Designing a minibinder for a Flavobacterium DUF4251 domain-containing protein

Target sequence: MTSVCFAQTTGDAKVDEMIKKMKQQQQSNASITYTFKGKTYKDAAMTDTTKKGYYQVLSSLIADKTPDSTILISFMGTASGTHQFGEKNNGSIVMLNGSVYQMKGTVTIVIKGAKASGSFQGELYLVRQKNPKPDAKSSGKISGTFKI

Starting binder: KKYSKKERVLIKQILFAYIFEDDEKIKKIIIDAIEKVAKNKKMTKEIKKILKELKKAKGHESEILAFELIVEFNK

This is the structural model for those sequences.
């Protein structure tokens, strides 16, 4: 029994189980902090498995609230060091104020077993709904940190 | 808003599950679940367009489209 299990369901048992597992995997101390245009956002965080060959950190607690902001840090690799993202399938994404941005930049991560910490910096490129490709011009710089 | 808070939260949770999933068969199941939840009410043309593109998309493009769906369902 878990206190985070909600009565609301998708109507699909497999998807309901997946959502339940994600909520159970939320680490109480995992967090991500980022700054864009002088405003700082801080959220709980969760990480993904390395099955995809990627390391992913997703902000916003999977709970009974709609997101005001969301960030996905995604890069290829599973080792400590500095990694580039924003090339082809190595992109990171930020959702802020009803807009979606692709982020291009770098992350420096230290991995010790199941724990990790990192810093990242990059630039946001607006994704327009008429064309899913990002703008050529940057909307501004972003930076942040995470701890798993 | 067109969708209730409960519906928007559920759709967000489904789309987060989609982002973390890499099995294409399971991704199709996840998209079907979005359609079940959304079809309790008429979907807008923009939501239908993004869902059509999401079914074709792979990799990073599919993650971008998933976030665009979250935005559209919150309108």
């Amino acid at each position: 029994m878990t206190s985070v299990c909600f009565a609301q369901t998708t109507g699909d048992a497999k998807v309901d189980e997946m959502i339940k597992k994600m909520k159970q995997q939320q680490q109480s101390n995992a967090s991500i902090t980022y700054t864009f245009k002088g405003k700082t956002y801080k959220d709980a965080a969760m990480t993904d498995t390395t099955k995809k060959g990627y390391y992913q950190v997703l902000s916003s607690l999977i709970a009974d609230k709609t997101p005001d902001s969301t960030i996905l840090i995604s890069f290829m690799g599973t080792a400590s060091g500095t990694h580039q993202f924003g090339e082809k399938n190595n992109g990171s994404i930020v959702m802020l104020n009803g807009s979606v941005y692709q982020m291009k930049g770098t992350v420096t991560i230290v991995i010790k077993g199941a724990k990790a910490s990192g810093s990242f910096q990059g630039e946001l490129y607006l994704v327009r709904q008429k064309n899913p490709k990002p703008d050529a011009k940057s909307s501004g710089k972003i930076s942040g940190t995470f701890k798993i | 808003k067109k969708y209730s808070k409960k519906e928007r939260v559920l759709i967000k949770q489904i789309l987060f599950a989609y982002i973390f999933e890499d099995d294409e068969k399971i991704k199709k199941i996840i998209i079907d679940a979005i359609e079940k939840v959304a079809k309790n009410k008429k979907m807008t043309k923009e939501i239908k367009k993004i869902l059509k593109e999401l079914k074709k998309a792979k990799g990073h493009e599919s993650e971008i489209l998933a976030f665009e769906l979250i935005v559209e369902f919150n309108k």

The binder starts with helix 1 against target residues T10, I19, M22 and L58 and the target's S60 to P67 loop. Helix 2 meets target V15 and M18, while helix 4 covers a largely nonpolar patch around target L72, I93, M95 and V100.

All structures and binding effects here are computed and would need confirming by experiment. Each mutant is made from, and compared with, the current lead, initially the starting binder. Residues belong to the binder unless marked as the target's.

What do K6->Q, Q13->R, F67->I and N74->S do together?

Result: Predicted affinity is far lower. In the current lead, Q13 on helix 1 meets target I19 and I62, and F67 on helix 4 covers the nonpolar patch; K6 and N74 contribute little. The mutant cannot be placed reliably, so its contacts are unknown.

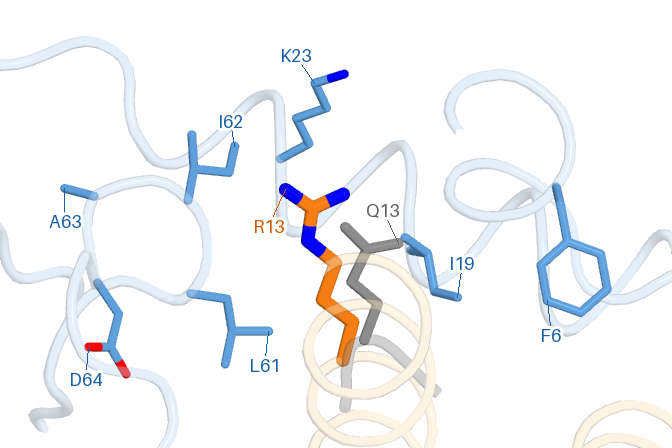
Q13->R, with the old side chain gray, the new one orange, and target residues including I19, I62 and D64 blue. Here and below, any dashes link polar atoms that lie close in one sampled model; only those that persist from model to model count as bonds in the text.

How does a mutant with Q13->S, F16->W, G59->N and E72->L fare?

Result: Predicted binding is reduced. On helix 1, S13 and the bulkier W16 touch target L61, giving up target I62 and S60 respectively. L72 cannot keep glutamate's hydrogen bond to target Q129, and loop residue N59 adds little.

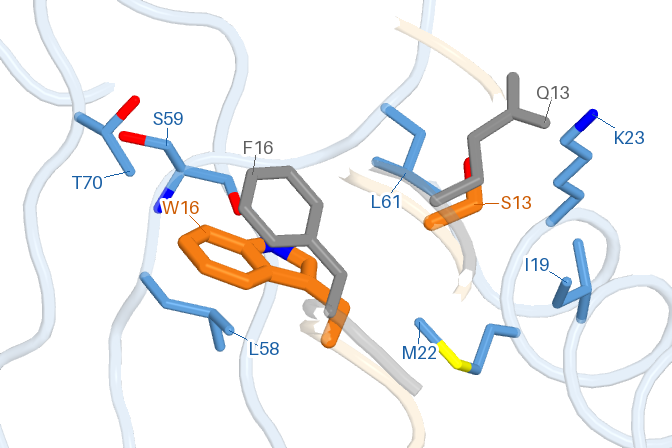
F16->W and Q13->S beside target I19, M22, L58 and L61.

What happens with F20->P alone?

Result: This mutation is predicted to diminish binding. F20 on helix 1 rests against target M46, D48 and L58, whereas proline meets only target K51. Losing the ring probably costs packing, and proline may also distort the helix.

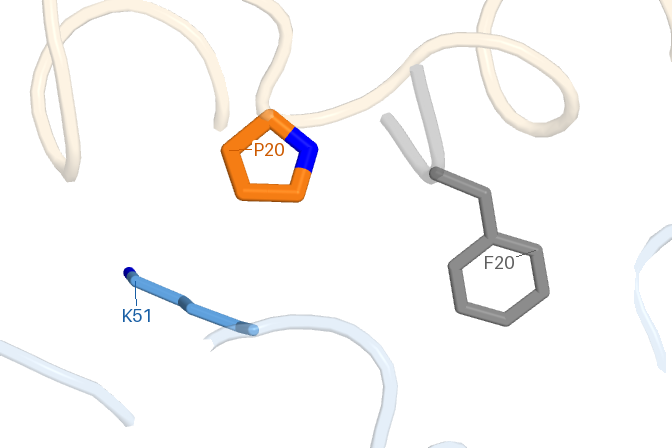
F20->P near target K51, with the old binder overlaid on the new pose.

What about K5->E, V9->I, F20->G and H60->K?

Result: Predicted affinity is lower. Glycine strips away F20's packing, while K60 on helix 4 loses histidine's contact with target I93 and hydrogen bond to target Q102. Either could matter; contacts at positions 5 and 9 change little.

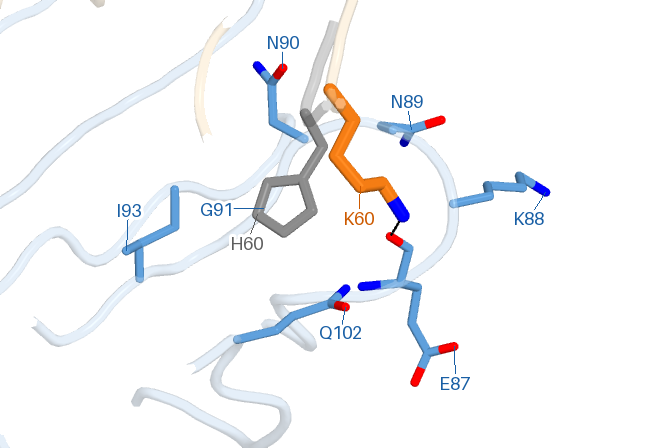
H60->K among target N89, G91, I93 and Q102.

How do F16->Q, V37->Q and E68->F affect the complex?

Result: Predicted binding is greatly reduced, and the binder shifts. Q16 loses target S60 and T70, and F68 leaves target V100 for the stretch around target Q129. On helix 2, Q37 replaces packing on target T10 with hydrogen bonds to the backbone there. The shift obscures each mutation's role.

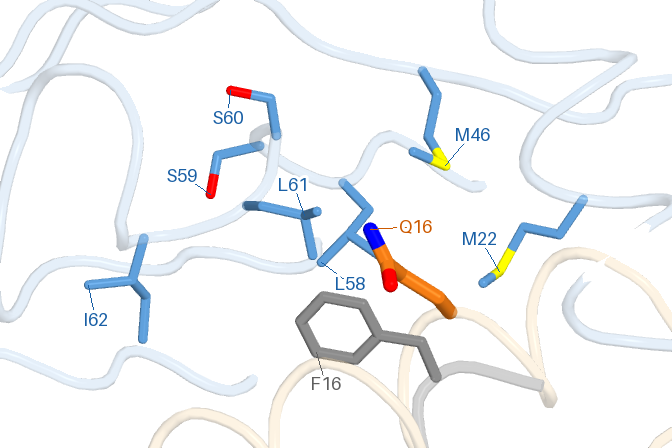
F16->Q near target M22, M46 and L58.

What does E61->F do on helix 4?

Result: Predicted binding is essentially unchanged, and the mutant is not kept. The ring settles against target P132, which glutamate only grazes, but E72 loses its hydrogen bond to target Q129. The effects may cancel.

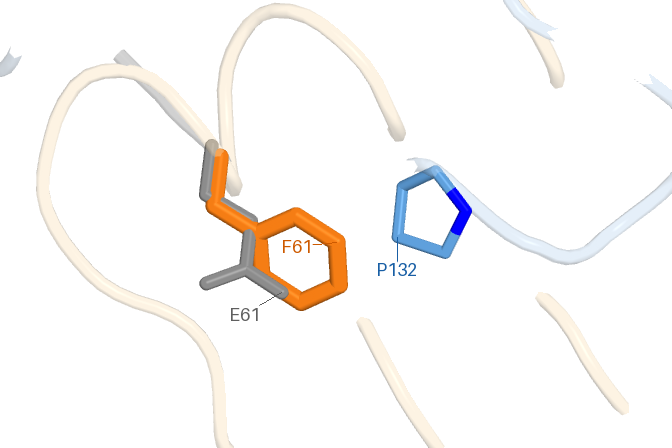
E61->F beside target P132.

What follows from Q13->A, V37->S, G59->Q and H60->Y?

Result: The set is predicted to diminish binding sharply. It replaces side chains touching target I19 (Q13), T10 (V37) and Q102 (H60), but with no dependable pose, the cause stays open.

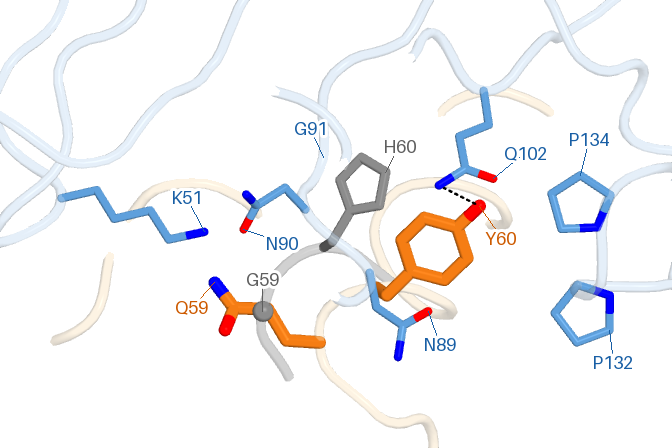
H60->Y and G59->Q near target N89, G91 and Q102.

How does the binder respond to E21->A, F67->M and E72->R?

Result: Predicted affinity drops. Flexible M67 loses target L72 and M95, suggesting that a broad ring covers this patch better. Loop residue A21 has less contact with target M18, while R72 still hydrogen-bonds to target Q129.

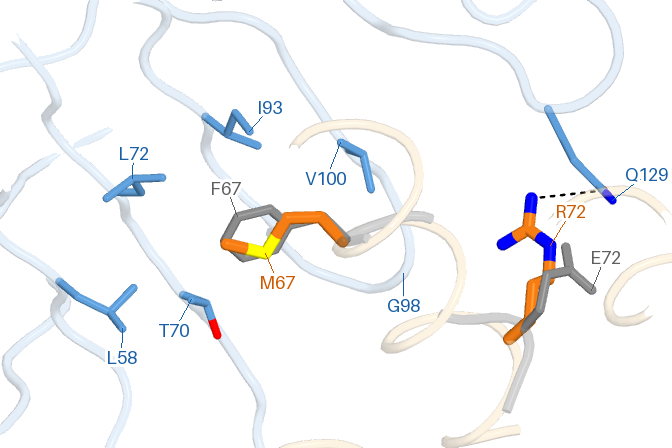
F67->M and E72->R with target L72, I93, V100 and Q129.

And with E21->Q, A33->G and F67->I?

Result: Predicted affinity is much lower. The shorter, branched I67 misses target T70 and L72, and Q21 leaves target M18. G33 loses most of alanine's contact with target V15 and could also loosen helix 2.

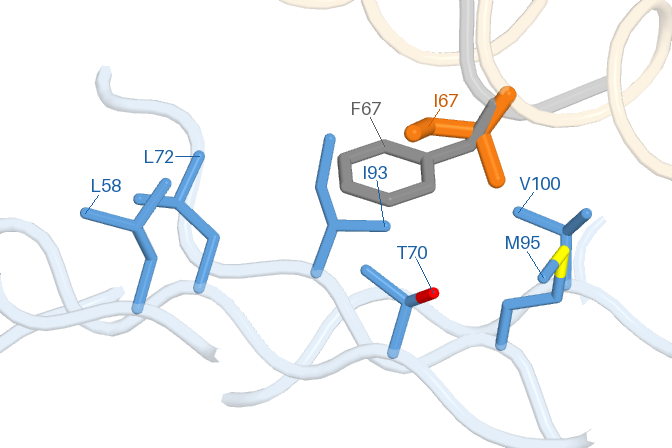
F67->I facing target T70, L72, I93 and M95.

What is the effect of Q13->M, I14->L, V37->I and H60->F?

Result: Predicted binding is reduced. M13 trades target I62 for target M22 and K23, and both L14 and I37 let go of target T10. F60 touches target Q102 and P134 but leaves target N89, G91 and I93. No single mutation can be blamed.

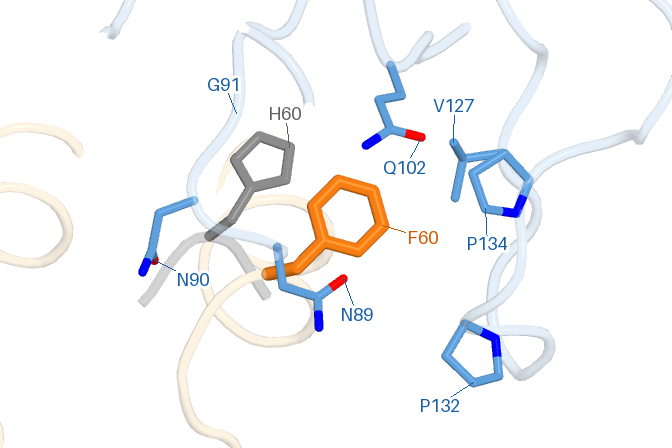
H60->F near target N89, Q102 and P134.

What does K12->N do on helix 1?

Result: The mutation is predicted to boost binding, and this mutant becomes the current lead. Lysine hydrogen-bonds to the backbone of target L61 and K65, while the shorter, neutral asparagine only brushes target T66 and P67. These contacts do not explain the gain.

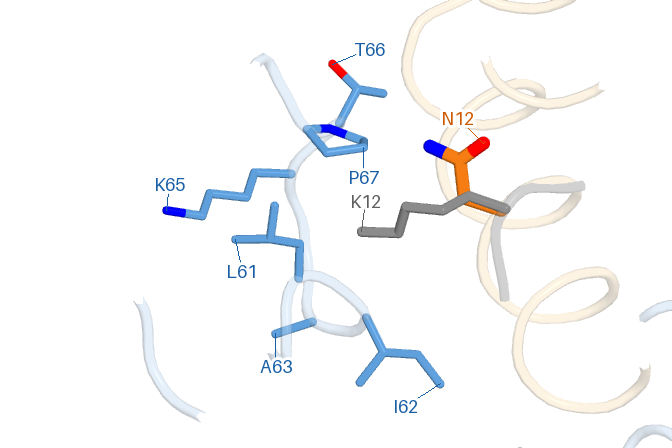
K12->N beside target L61, K65, T66 and P67.

How does I14->T fare on the same helix?

Result: Predicted affinity holds about level, and I14 stays. The smaller, polar threonine has only faint contact with target T10 and V15, so isoleucine's packing there seems dispensable.

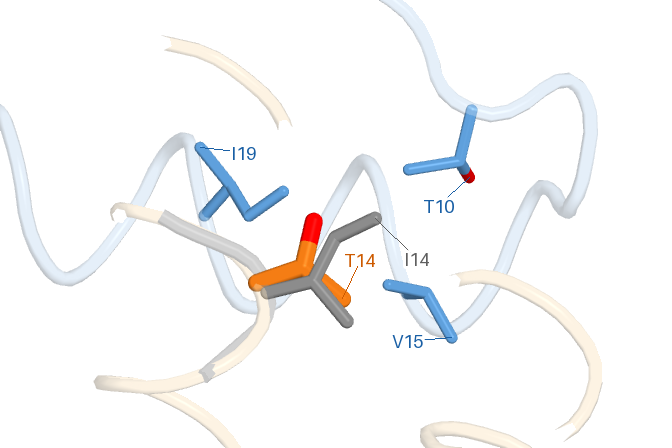
I14->T with target T10, V15 and I19.

What about Q13->L, I50->T, F67->A and V71->A?

Result: Predicted binding is strongly reduced. Of F67's partners, alanine keeps only target I93, and neighboring A71 loses target M95. Uncovering the nonpolar patch is a likely cause. L13 still meets target I19, and position 50 on helix 3 stays off the interface.

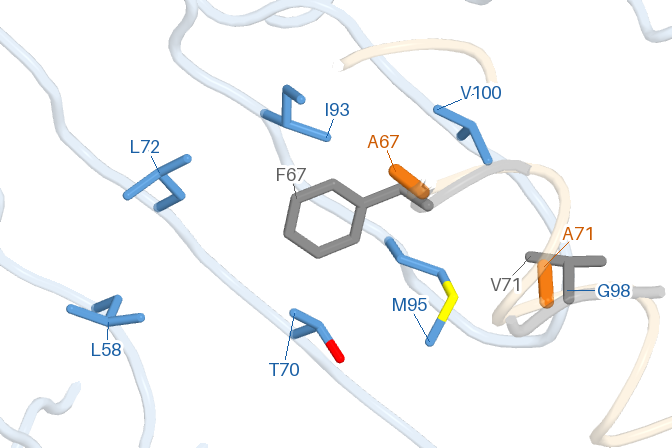
F67->A and V71->A over target L72, I93, M95 and V100.

What happens with Q13->T, F16->H and I70->K?

Result: Predicted binding is improved, and all three enter the current lead. T13 keeps target I19. H16 retains a ring against target M22 and L58 and hydrogen-bonds to the backbone of target S59. K70 on helix 4 keeps target M95 and adds a hydrogen bond to target T70. Pairing packing with polar groups may suit this mixed surface, though no mutation is isolated.

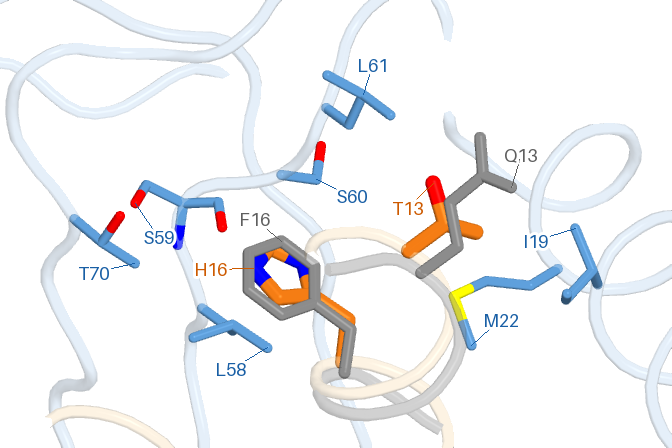
F16->H and Q13->T near target I19, M22, L58 and S59.

How do K1->H, T13->Q, A17->L and H60->F perform?

Result: Predicted affinity is higher, and this mutant becomes the current lead. The restored Q13 hydrogen-bonds to target D64 and the backbone of target L61 to A63. On helix 1, L17 packs against target M18, I19 and M22, which alanine hardly reaches. H1 makes no lasting contact. F60 gives up the hydrogen bond to target Q102 but still covers target N89, G91 and I93. It also appeared in a mutant with lower predicted affinity, so its own contribution is uncertain.

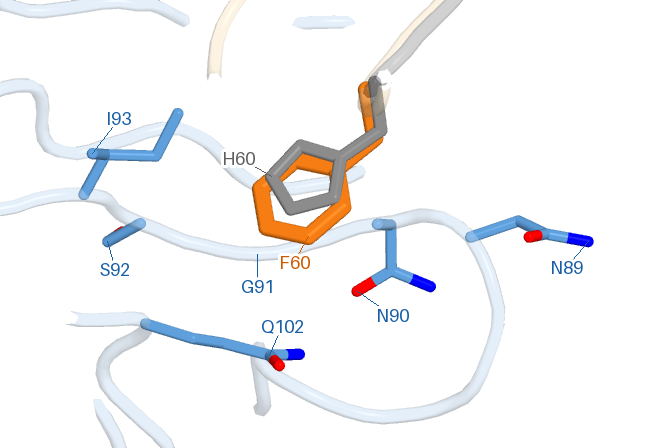
H60->F against target N89, G91, I93 and Q102.

What do K5->V, E61->K and E68->K change?

Result: Predicted binding is about the same, and none is kept. K68 swaps packing on target V100 for hydrogen bonds around target Q129, perhaps an even trade. Positions 5 and 61 have little or no contact before or after.

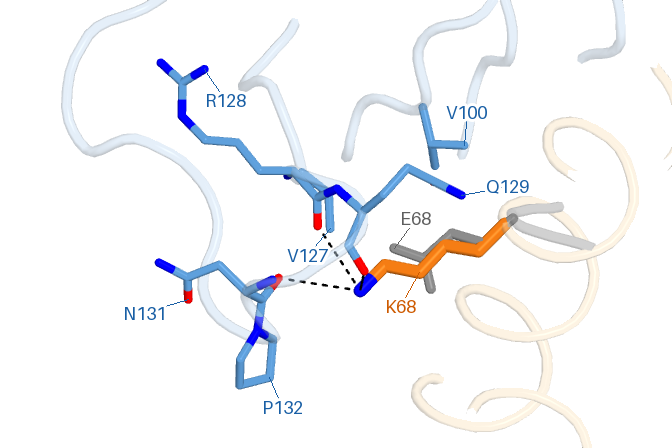
E68->K near target V100, R128, Q129 and N131.

What is the effect of L10->I on helix 1?

Result: Predicted affinity barely moves, and L10 stays. Isoleucine loses target Q8 but keeps target T9 and T10, so either nonpolar shape seems to serve.

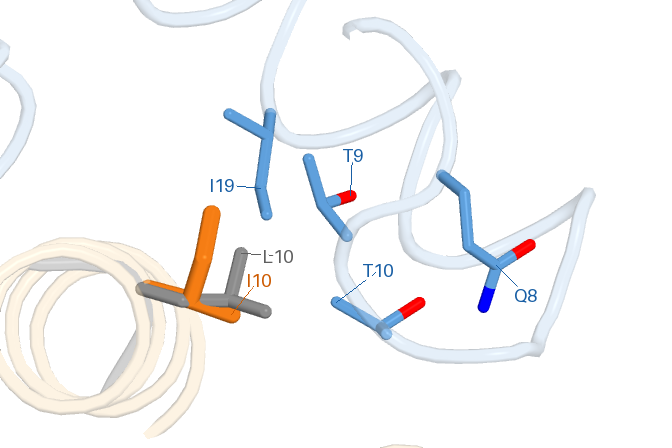
L10->I beside target Q8, T9 and T10.

How do N12->L, Q13->E and H16->Q fare?

Result: They are predicted to diminish binding. L12 loses asparagine's hydrogen bond to the backbone of target K65, formed in the current lead. E13 abandons the target loop for a salt bridge with target K23, perhaps repelled by target D64. Q16 loses target M46, S60 and I62.

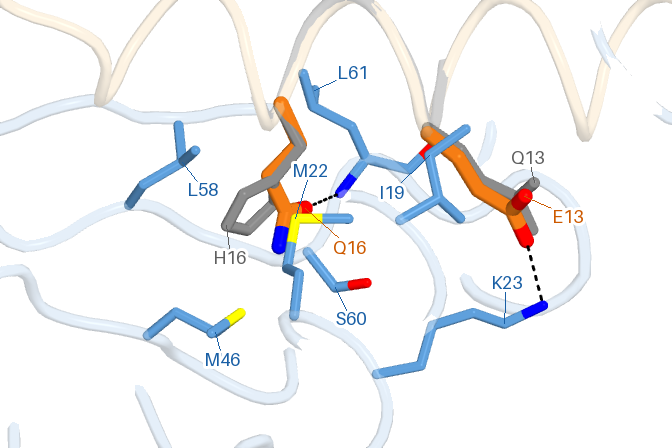
H16->Q and Q13->E with target M22, K23, L58 and L61.

What comes of V9->T, I19->V, K49->S and N74->H?

Result: Predicted affinity is lower. On helix 1, polar T9 loses most of valine's packing on target D64 and K65, and nearby N12 and Q13 lose hydrogen bonds to that loop, a possible cause. V19 keeps target L58 and L72, while positions 49 and 74 have little or no contact.

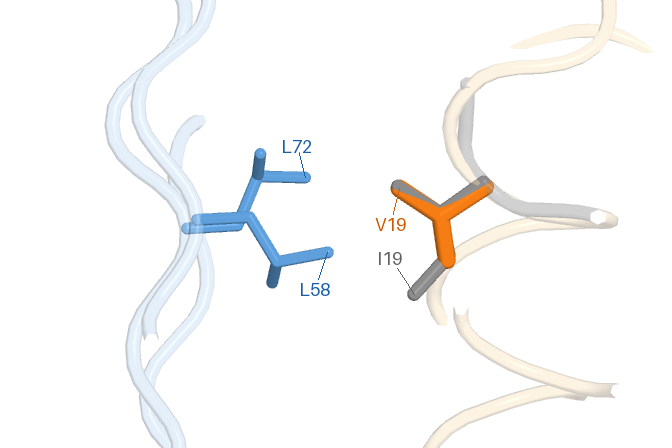
I19->V beside target L58 and L72.

The best design carries K1->H, K12->N, F16->H, A17->L, H60->F and I70->K. Its modelled interface is confident, and its predicted binding is greatly improved over the start.

Final binder: HKYSKKERVLINQILHLYIFEDDEKIKKIIIDAIEKVAKNKKMTKEIKKILKELKKAKGFESEILAFELKVEFNK

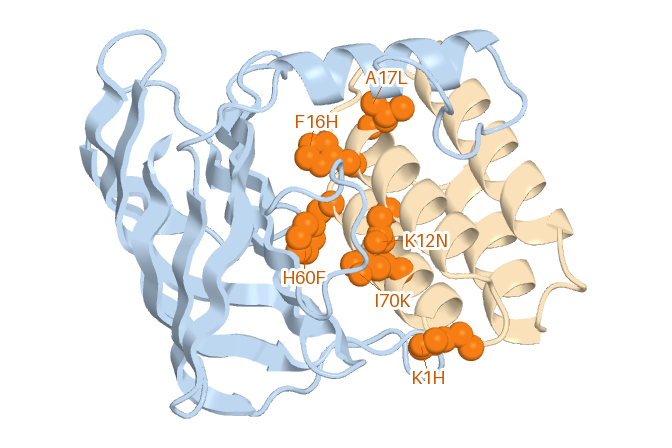
The final complex, with the target pale blue, the binder pale orange and side chains that differ from the start as orange spheres.

The predictions favor large nonpolar side chains at the center of this interface: F20 against target M22, M46 and L58, and F67 with V71 over the patch around target I93 and M95. L17 against target M18 and I19, F60 near target I93 and Q102, and the long K70 across target T70 and M95 belong to favorable combinations, though none is tested alone.

Along the target's S60 to P67 loop, they favor V9 for packing and the neutral hydrogen-bonding groups of N12 and Q13, with H16's small polar ring alongside. K12->N is the only gain traced to a single mutation. Positions 10, 14 and 61 tolerate the changes tried alone.

The predictions argue against removing the ring at 20 or 67, placing glutamine or tryptophan at 16, or putting a charge at 13, although only F20->P among these is tested by itself.